# Antibody design against Rpo5

The target is DNA-directed RNA polymerase subunit Rpo5 from Nitrosopumilus maritimus.

Target sequence: MATKKNQILVPDHIYVPKHEIISKTEAEEVLKKYNCKPTELPLIFVNDPAILGLGVKPGDMIKITRKSPTAGEGLYYRYVVEV

Starting antibody Fv: VH: EVQLVQSGAEVKKPGASVKVSCKASGYIYPSDSIHWVRQAPGQGLEWIGYIYPASGITTYRRKFQGRVTMTADTSTSTVYMELSSLRSEDTAVYYCARLYYYIEAFDYWGQGTLVTVSS VL: DVQVTQSPSSLSASVGDRVTITCRSSQSLDGGGPNSFISWYLHKPGKAPQLLIYEESNRASGVPDRFSGSGSGTDFTLTISSLQPEDFATYYCQQIYNFKSTFGQGTKVEIK

This is the structural model for those sequences.
């Protein structure tokens, strides 16, 4: 089991990164650049609290932008699915 | 606060299968995944794959494709990893870990399950 | 697949020493696939691994500020500014590249 020092809670200082639906064209470019199918991306479920306000539908791709002091912007991509 | 509690140690013969459980308590976001990582004696950590518990969707490292199966039981908040056709080199401590969606890292780990494969 | 190599494989140090561990990826994160990040973990025998650093330089909750991470591209560094008795452990970097995880081989930090 995790020790008392291994506990991680929702960090009180972590910002919620920007989530945005990207265009079909941009999504296709991402898939081609990384030579992957949409289902090979990490997933985000349509009922996830992080995207509830965005009007997403299954099949959308979400771009997540997190700022890093040392590496600049970190970009994530997740594929929207329904359970 | 999230906790991951794993099933107890197992001793198996070559050719058998083992199924290790990982029960989660506390809140897990829908898009978090549960990963399995092992450590053989004297070796480093080796990633095996993951499952999204809500859907059962899995991804496995190529090395384990065909021998590993991960499943989830949402009613008990438990995920399972089954490794078949066991060999002596599969002797290891097997960990489950949550990939926390917001940080893309393993923030909670199970205590580990020793699986020993010996003739 | 991406290969992740840590350096050194082991080191001996004393309490109070500055320790630096490097992690090199065979693929640049600048030109890699989506979700290409480095995290660092501490692992002691008989215990579960503990997250130290995520997204190259962010300390996890509860991790002392003597731990820091830096780097970009293919080269990443974990630094312990003043080693404490509880820091003798094995350290692993972890890279996600093209949505799959790979750990470095580990760096064992031993008491001199």
């Amino acid at each position: 089991m995790a020790t008392k020092k291994n506990q991680i809670l929702v960090p009180d200082h972590i910002y919620v990164p920007k989530h945005e639906i990207i265009s079909k064209t941009e999504a296709e470019e991402v898939l081609k650049k990384y030579n992957c199918k949409p289902t090979e991306l990490p997933l985000i479920f349509v009922n996830d609290p992080a995207i509830l306000g965005l009007g997403v539908k299954p099949g959308d791709m979400i771009k997540i932008t997190r700022k890093s002091p040392t590496a600049g912007e970190g970009l994530y991509y997740r594929y929207v699915v329904e359970v | 606060e999230v906790q991951l509690v794993q099933s107890g140690a197992e001793v198996k013969k070559p050719g058998a299968s083992v199924k290790v459980s990982c029960k989660a308590s506390g809140y897990i976001y829908p898009s978090d995944s549960i990963h399995w990582v092992r450590q053989a004696p004297g070796q480093g950590l080796e990633w095996i794959g993951y499952i999204y518990p809500a859907s059962g969707i899995t991804t496995y490292r190529r090395k384990f494709q065909g021998r590993v199966t991960m499943t989830a039981d949402t009613s008990t908040s438990t995920v399972y990893m089954e490794l078949s056709s066991l060999r002596s080199e599969d002797t290891a401590v097997y960990y489950c870990a949550r990939l926390y969606y917001y940080i893309e890292a393993f923030d909670y780990w199970g205590q580990g399950t020793l699986v020993t494969v010996s003739s | 697949d991406v290969q992740v190599t840590q350096s050194p494989s082991s080191l001996s140090a004393s309490v109070g020493d500055r320790v630096t561990i490097t992690c090199r990826s065979s693929q640049s994160l600048d030109g890699g696939g989506p979700n290409s990040f480095i995290s660092w973990y501490l692992h002691k025998p008989g215990k579960a691994p503990q997250l130290l650093i995520y997204e190259e330089s962010n300390r996890a909750s509860g991790v002392p500020d003597r731990f820091s991470g830096s780097g970009s591209g293919t080269d990443f560094t974990l630094t312990i500014s003043s080693l404490q008795p509880e820091d003798f452990a094995t350290y692993y970097c972890q890279q996600i590249y093209n949505f799959k995880s790979t750990f470095g081989q580990g760096t064992k930090v031993e008491i001199k």

The site spans target strands bearing L43, I44, F45, Y76 and Y77, with charge supplied by R66, R78 and the loop residue D48. Initially, the heavy chain (HC) covers target L43 to F45 and reaches R78, while the light chain (LC) meets target Y76, Y77 and the helical Y34.

Antibody residues carry HC or LC, and numbering is sequential along each chain. Each variant is compared with the incumbent, the best design so far. Structures and binding outcomes alike are a model's predictions, not measurements.

## HC Y52M, E104I and Y108H

Q: What happens when HC Y52M in CDR-H2 joins HC E104I and Y108H in CDR-H3?

A: The variant is a far poorer predicted binder, and the starting design stays. HC Y52 had rested against target L43 and F45 and hydrogen-bonded to the L43 backbone, while HC E104 formed a salt bridge with target R78. Methionine and isoleucine cannot reproduce those polar links, a plausible cause, though no reliable bound structure emerges.

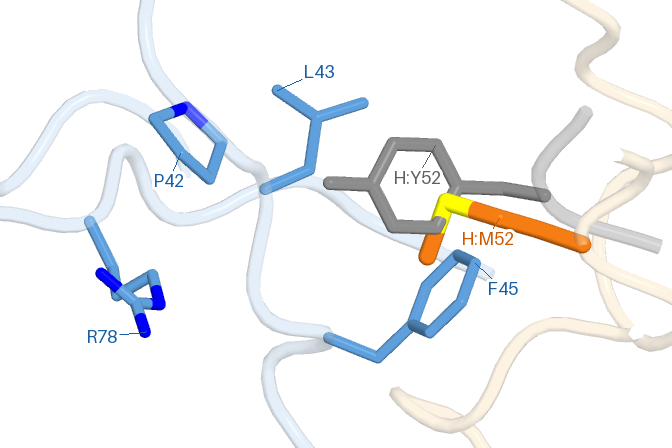
HC Y52M near target L43 and F45, with the old side chain gray, the new one orange and target residues blue. Here and below, any dashes link polar atoms that lie close in one sampled model; the description keeps to bonds found in a majority of the models.

## HC Y52I, I57L, I103Y and Y108V

Q: How do HC Y52I, I57L, I103Y and Y108V fare in the same loops?

A: They are predicted to impair binding and are dropped. HC I57 had touched target L43, and HC I103 target I14. The new contacts are too uncertain to read, but losing the ring and hydroxyl of HC Y52 is again a suspect.

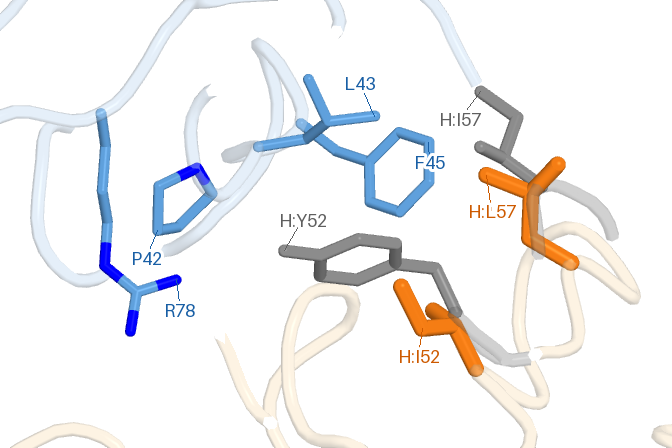
HC Y52I and I57L near target L43 and F45.

## HC Y108I with LC G33W and S57Y

Q: What comes of HC Y108I plus the aromatic changes LC G33W and S57Y?

A: Predicted binding is about the same, so the incumbent stands. LC W33 reaches target K33 and Y34, where glycine had no lasting contact. LC Y57 keeps serine's hydrogen bond to target T70 and adds P69, while HC I108 grazes target L9. The antibody shifts, and the added contacts bring no net benefit.

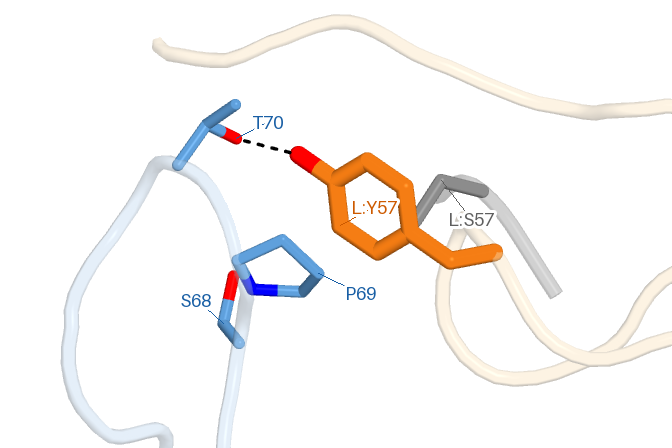
LC S57Y beside target S68, P69 and T70.

## HC Y102L with LC G32S and G33F

Q: What do HC Y102L in CDR-H3 and LC G32S and G33F in CDR-L1 do?

A: They leave predicted binding level and are not kept. LC F33 gains packing against target K33, Y34, L75 and Y77. HC L102 makes only glancing contacts, whereas tyrosine lay against target V16 and A50 and bonded through its backbone to R66. Gains and losses may cancel as the antibody repositions.

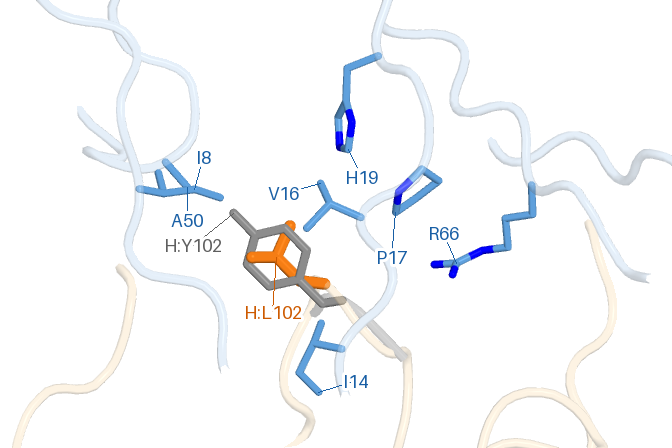
HC Y102L among target V16, P17, A50 and R66.

## LC G32S and N98L

Q: How does LC G32S fare alongside LC N98L in CDR-L3?

A: This is a slightly better predicted binder and becomes the incumbent. LC N98 only brushed target Y34, but leucine settles against target L41 and P42, a nonpolar patch suited to it. LC S32 adds a backbone hydrogen bond to target Y34. Either change could contribute.

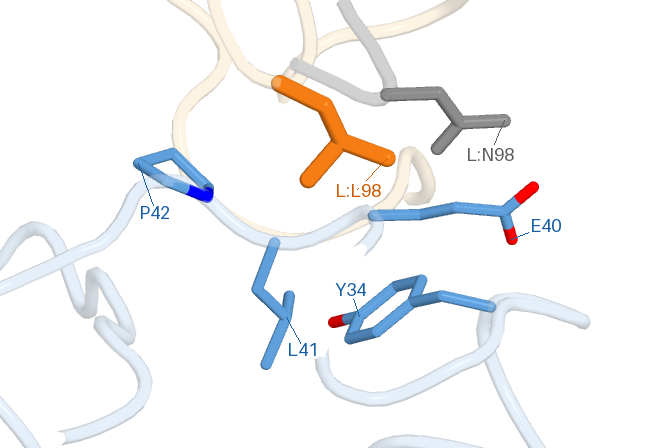
LC N98L near target Y34, L41 and P42.

## HC L99W with LC F37V

Q: What if HC L99W enlarges a CDR-H3 residue while LC F37V shrinks one in CDR-L1?

A: Predicted binding hardly moves, and neither is retained. HC W99 skims target R78 just as leucine did, so its bulk appears unused. LC V37 trades the phenylalanine's contact with target Y76 for one with R66.

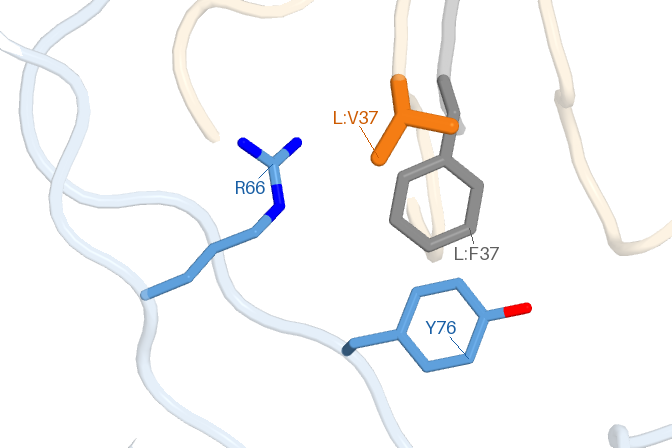
LC F37V with target R66 and Y76.

## HC S31K with LC S36L

Q: What follows from HC S31K in CDR-H1 and LC S36L in CDR-L1?

A: The pair is predicted to impair binding and is discarded. HC S31 had hydrogen-bonded to target D48, R78 and the F45 backbone. Lysine replaces that network with a salt bridge to D48, suggesting that a small polar residue fits better than a long charged one. LC L36 also loses a faint contact with target Y76, so the blame is not isolated.

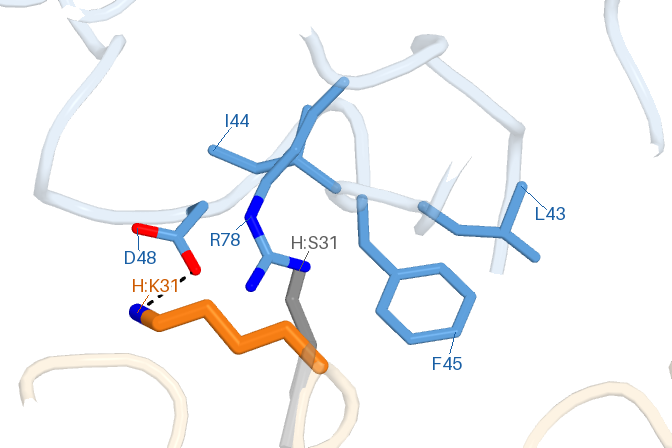
HC S31K near target F45, D48 and R78.

## HC S55F and E104K with LC L98Y

Q: How does the charge reversal HC E104K do with HC S55F and LC L98Y?

A: A far poorer predicted binder results, leaving the incumbent in place. HC E104 had paired with target R66 and R78, which would probably repel lysine. The new rings might also crowd target F45, beside HC S55, and target L41 and P42, beside LC L98. There is no dependable modelled complex to check this against.

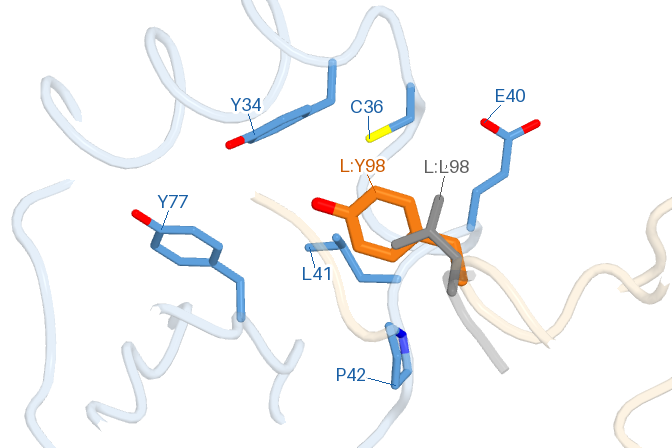
LC L98Y near target Y34, L41 and P42.

## HC P30N with LC F37Y and L98Y

Q: What is the effect of HC P30N in CDR-H1 with LC F37Y and L98Y?

A: The variant is a poorer predicted binder and is set aside. The antibody shifts, and HC N30 bonds to target K5, whereas proline lay against D48 and P49. LC Y98 leaves target L41 and P42 for Y34, while LC Y37 stays on target Y76. Losing the proline or leucine packing may be the cost.

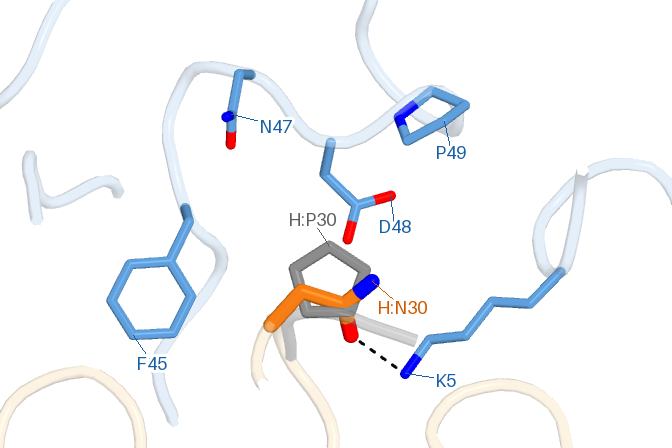
HC P30N with target K5, D48 and P49.

## HC Y102L with LC S32D and F99Q

Q: What happens when HC Y102L accompanies LC S32D and the CDR-L3 change LC F99Q?

A: They are predicted to improve binding, and all enter the incumbent. The contacts do not readily explain why. HC L102 loosens tyrosine's hold on target V10, V16 and A50, and LC Q99 keeps target P42 but loses R78. LC D32 gives up the bond to target Y34, though its charge might complement nearby K33.

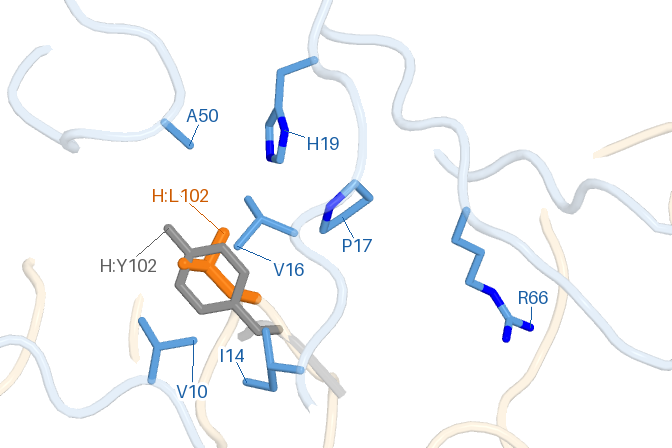
HC Y102L near target V10, V16, A50 and R66.

## HC Y29R with LC L29I

Q: What do HC Y29R in CDR-H1 and LC L29I in CDR-L1 bring?

A: Predicted binding is essentially unchanged, and the incumbent holds. HC R29 exchanges tyrosine's packing against target P49 for a salt bridge to D48 and a hydrogen bond to T3, perhaps an even trade. LC position 29 makes no lasting target contact either way.

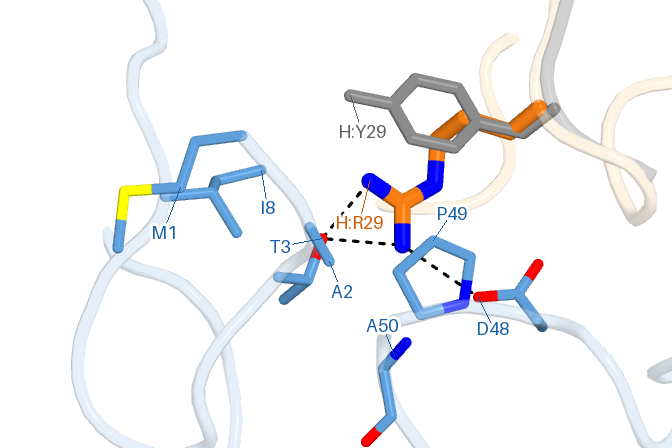
HC Y29R with target T3, D48 and P49.

## LC E55W, E56D and S57F

Q: How does the design respond to LC E55W, E56D and S57F in CDR-L2?

A: It is a comparable predicted binder, so the changes lapse. LC W55 lies against target P17 and R66, where glutamate only grazed R66. The shorter LC D56 loses a salt bridge to target R66 and meets P69, which LC position 57 no longer touches. New packing may offset the lost charge pair.

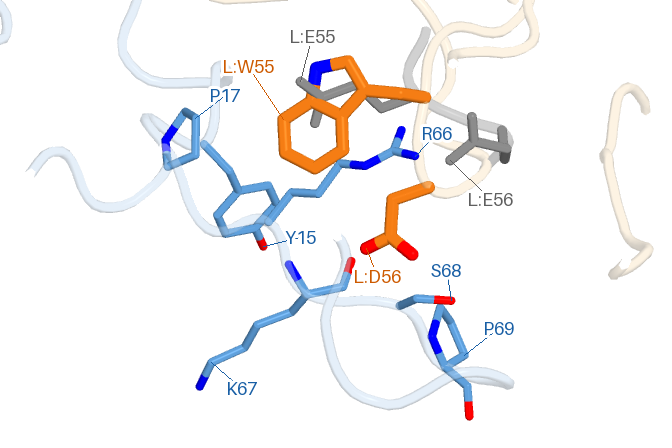
LC E55W and E56D near target P17, R66 and P69.

## LC P34M, F37W, E56F and R59T

Q: What about LC P34M and F37W in CDR-L1 with LC E56F and R59T in CDR-L2?

A: The prediction stays about level, and none is adopted. LC M34 swaps proline's packing against target Y34 and Y77 for a backbone hydrogen bond to Y34. LC W37 still covers target R66 and Y76. LC F56 trades the salt bridge with target R66 for contact with P69, and LC T59 loses a marginal touch on target H13.

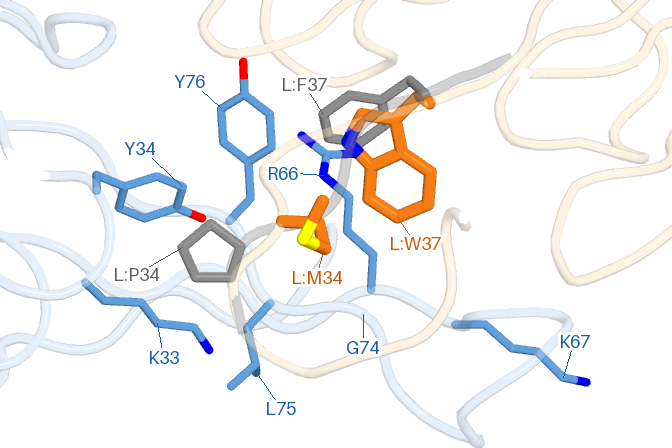
LC F37W and P34M near target Y34, R66 and Y76.

## HC A54L with LC P34M, F37Q and Y54I

Q: Where do HC A54L, LC P34M, LC F37Q and the framework change LC Y54I lead?

A: Predicted binding is similar, and the incumbent remains. HC L54 touches target V83 as alanine did. With the antibody shifted, LC M34 adds target P42, L75 and Y76 to its partners, and LC Q37 hydrogen-bonds to Y76. LC I54 loses tyrosine's bond to the target H13 backbone, possibly offsetting these gains.

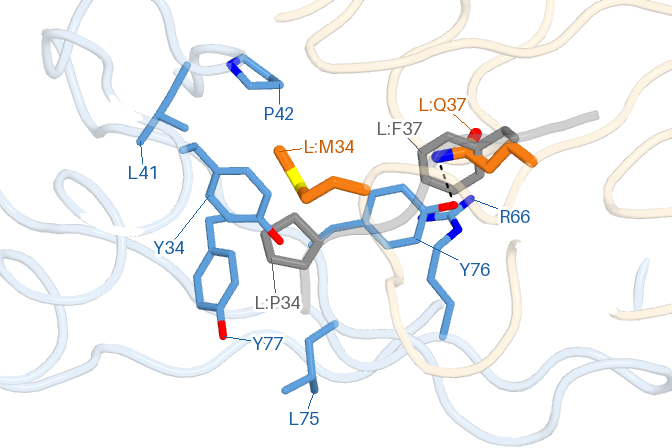
LC P34M and F37Q among target Y34, P42, L75 and Y76.

## HC Y29R and A54V with LC L29I and G31D

Q: What if HC Y29R and LC L29I return with HC A54V and LC G31D?

A: The combination is a better predicted binder and takes over as incumbent. HC R29 again pairs with target D48. HC V54, in CDR-H2, reaches target F45 as well as V83, plausibly filling that nonpolar spot better than alanine. LC D31 loses glycine's faint contacts and, like LC I29, has no steady partner. Since the returning pair was neutral alone, HC A54V, LC G31D or both appear to make the difference.

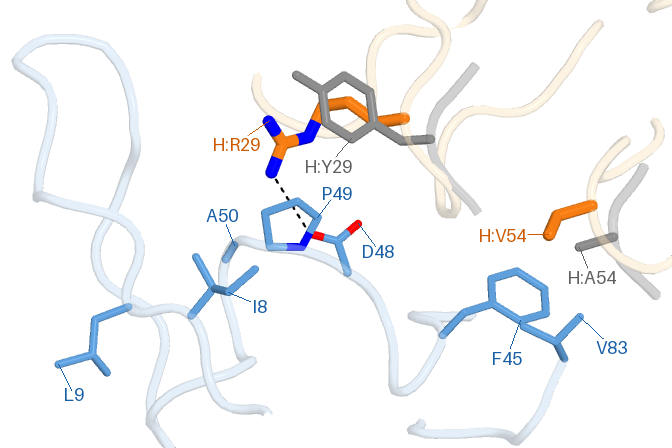
HC Y29R and A54V with target F45, D48 and V83.

## HC P30T and E104D with LC Q99T

Q: How do HC P30T, HC E104D and LC Q99T compare with the incumbent?

A: They make little predicted difference and are not carried forward. HC D104 keeps the salt bridge to target R78 and adds R66, suggesting that charge matters more than length here. HC T30 meets target F45 instead of N47, D48 and P49, while LC T99 loses glutamine's hydrogen bond to target R78.

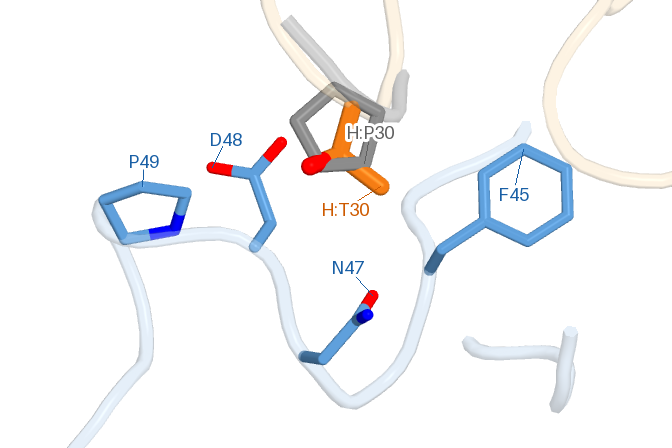
HC P30T beside target F45, N47, D48 and P49.

## HC Y101I with LC E55W

Q: What results from HC Y101I in CDR-H3 together with LC E55W?

A: Predicted binding is much the same, so the incumbent stays. HC I101 retains packing against target I44 and R78 but loses hydrogen bonds to H19, D48 and Y76. LC W55 extends beyond target R66 to Y15 and P17, which may compensate.

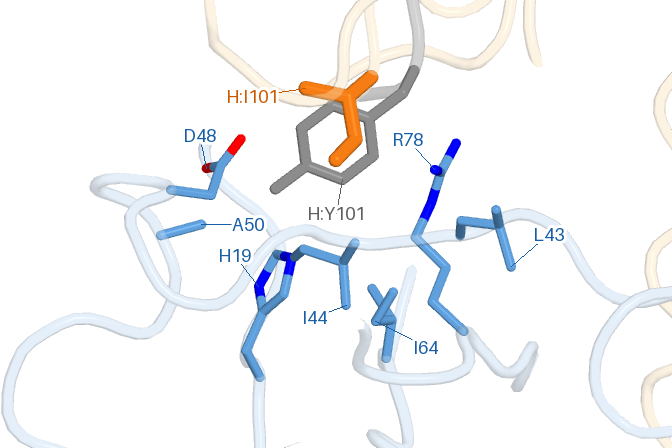
HC Y101I among target H19, I44, D48 and R78.

## The resulting design

The best design carries HC Y29R, A54V and Y102L with LC L29I, G31D, G32D, N98L and F99Q. It is a far better predicted binder than the start, with moderate confidence in its modelled interface.

Final sequence: VH: EVQLVQSGAEVKKPGASVKVSCKASGYIRPSDSIHWVRQAPGQGLEWIGYIYPVSGITTYRRKFQGRVTMTADTSTSTVYMELSSLRSEDTAVYYCARLYYLIEAFDYWGQGTLVTVSS VL: DVQVTQSPSSLSASVGDRVTITCRSSQSIDDDGPNSFISWYLHKPGKAPQLLIYEESNRASGVPDRFSGSGSGTDFTLTISSLQPEDFATYYCQQIYLQKSTFGQGTKVEIK

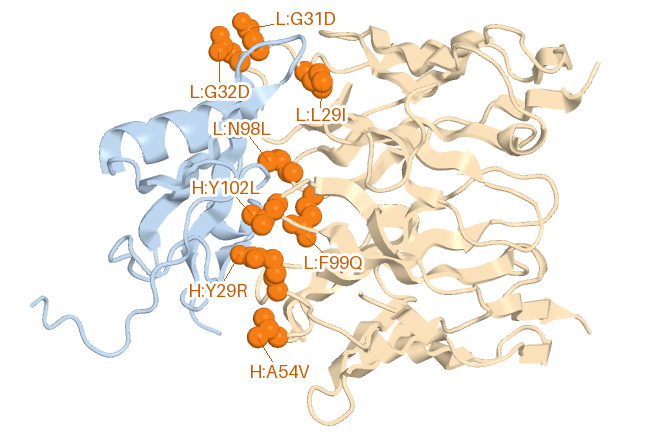
The whole final complex, with the target pale blue, the antibody pale orange and side chains that differ from the start as orange spheres.

## What Rpo5 wants from a binder

The predictions favor an acid at HC 104 facing target R78 and R66, a small hydrogen-bonding residue at HC 31 beside target D48, and tyrosine at HC 52 against target L43 and F45. They also favor modest nonpolar side chains: valine at HC 54 by target F45 and V83, and leucine at LC 98 on target P42. HC Y101 covers target I44 and R78, and LC P34 and N35 cover target L75 to Y77, although HC 101 and LC 34 tolerate the nonpolar replacements tried.

The predictions argue against removing the HC 104 acid or the HC 52 tyrosine, and against lysine at HC 31 or tyrosine at LC 98. Extra aromatic bulk in CDR-L1 and CDR-L2 often adds contacts without a predicted gain. Because every variant combines changes, these preferences for individual positions remain inferences.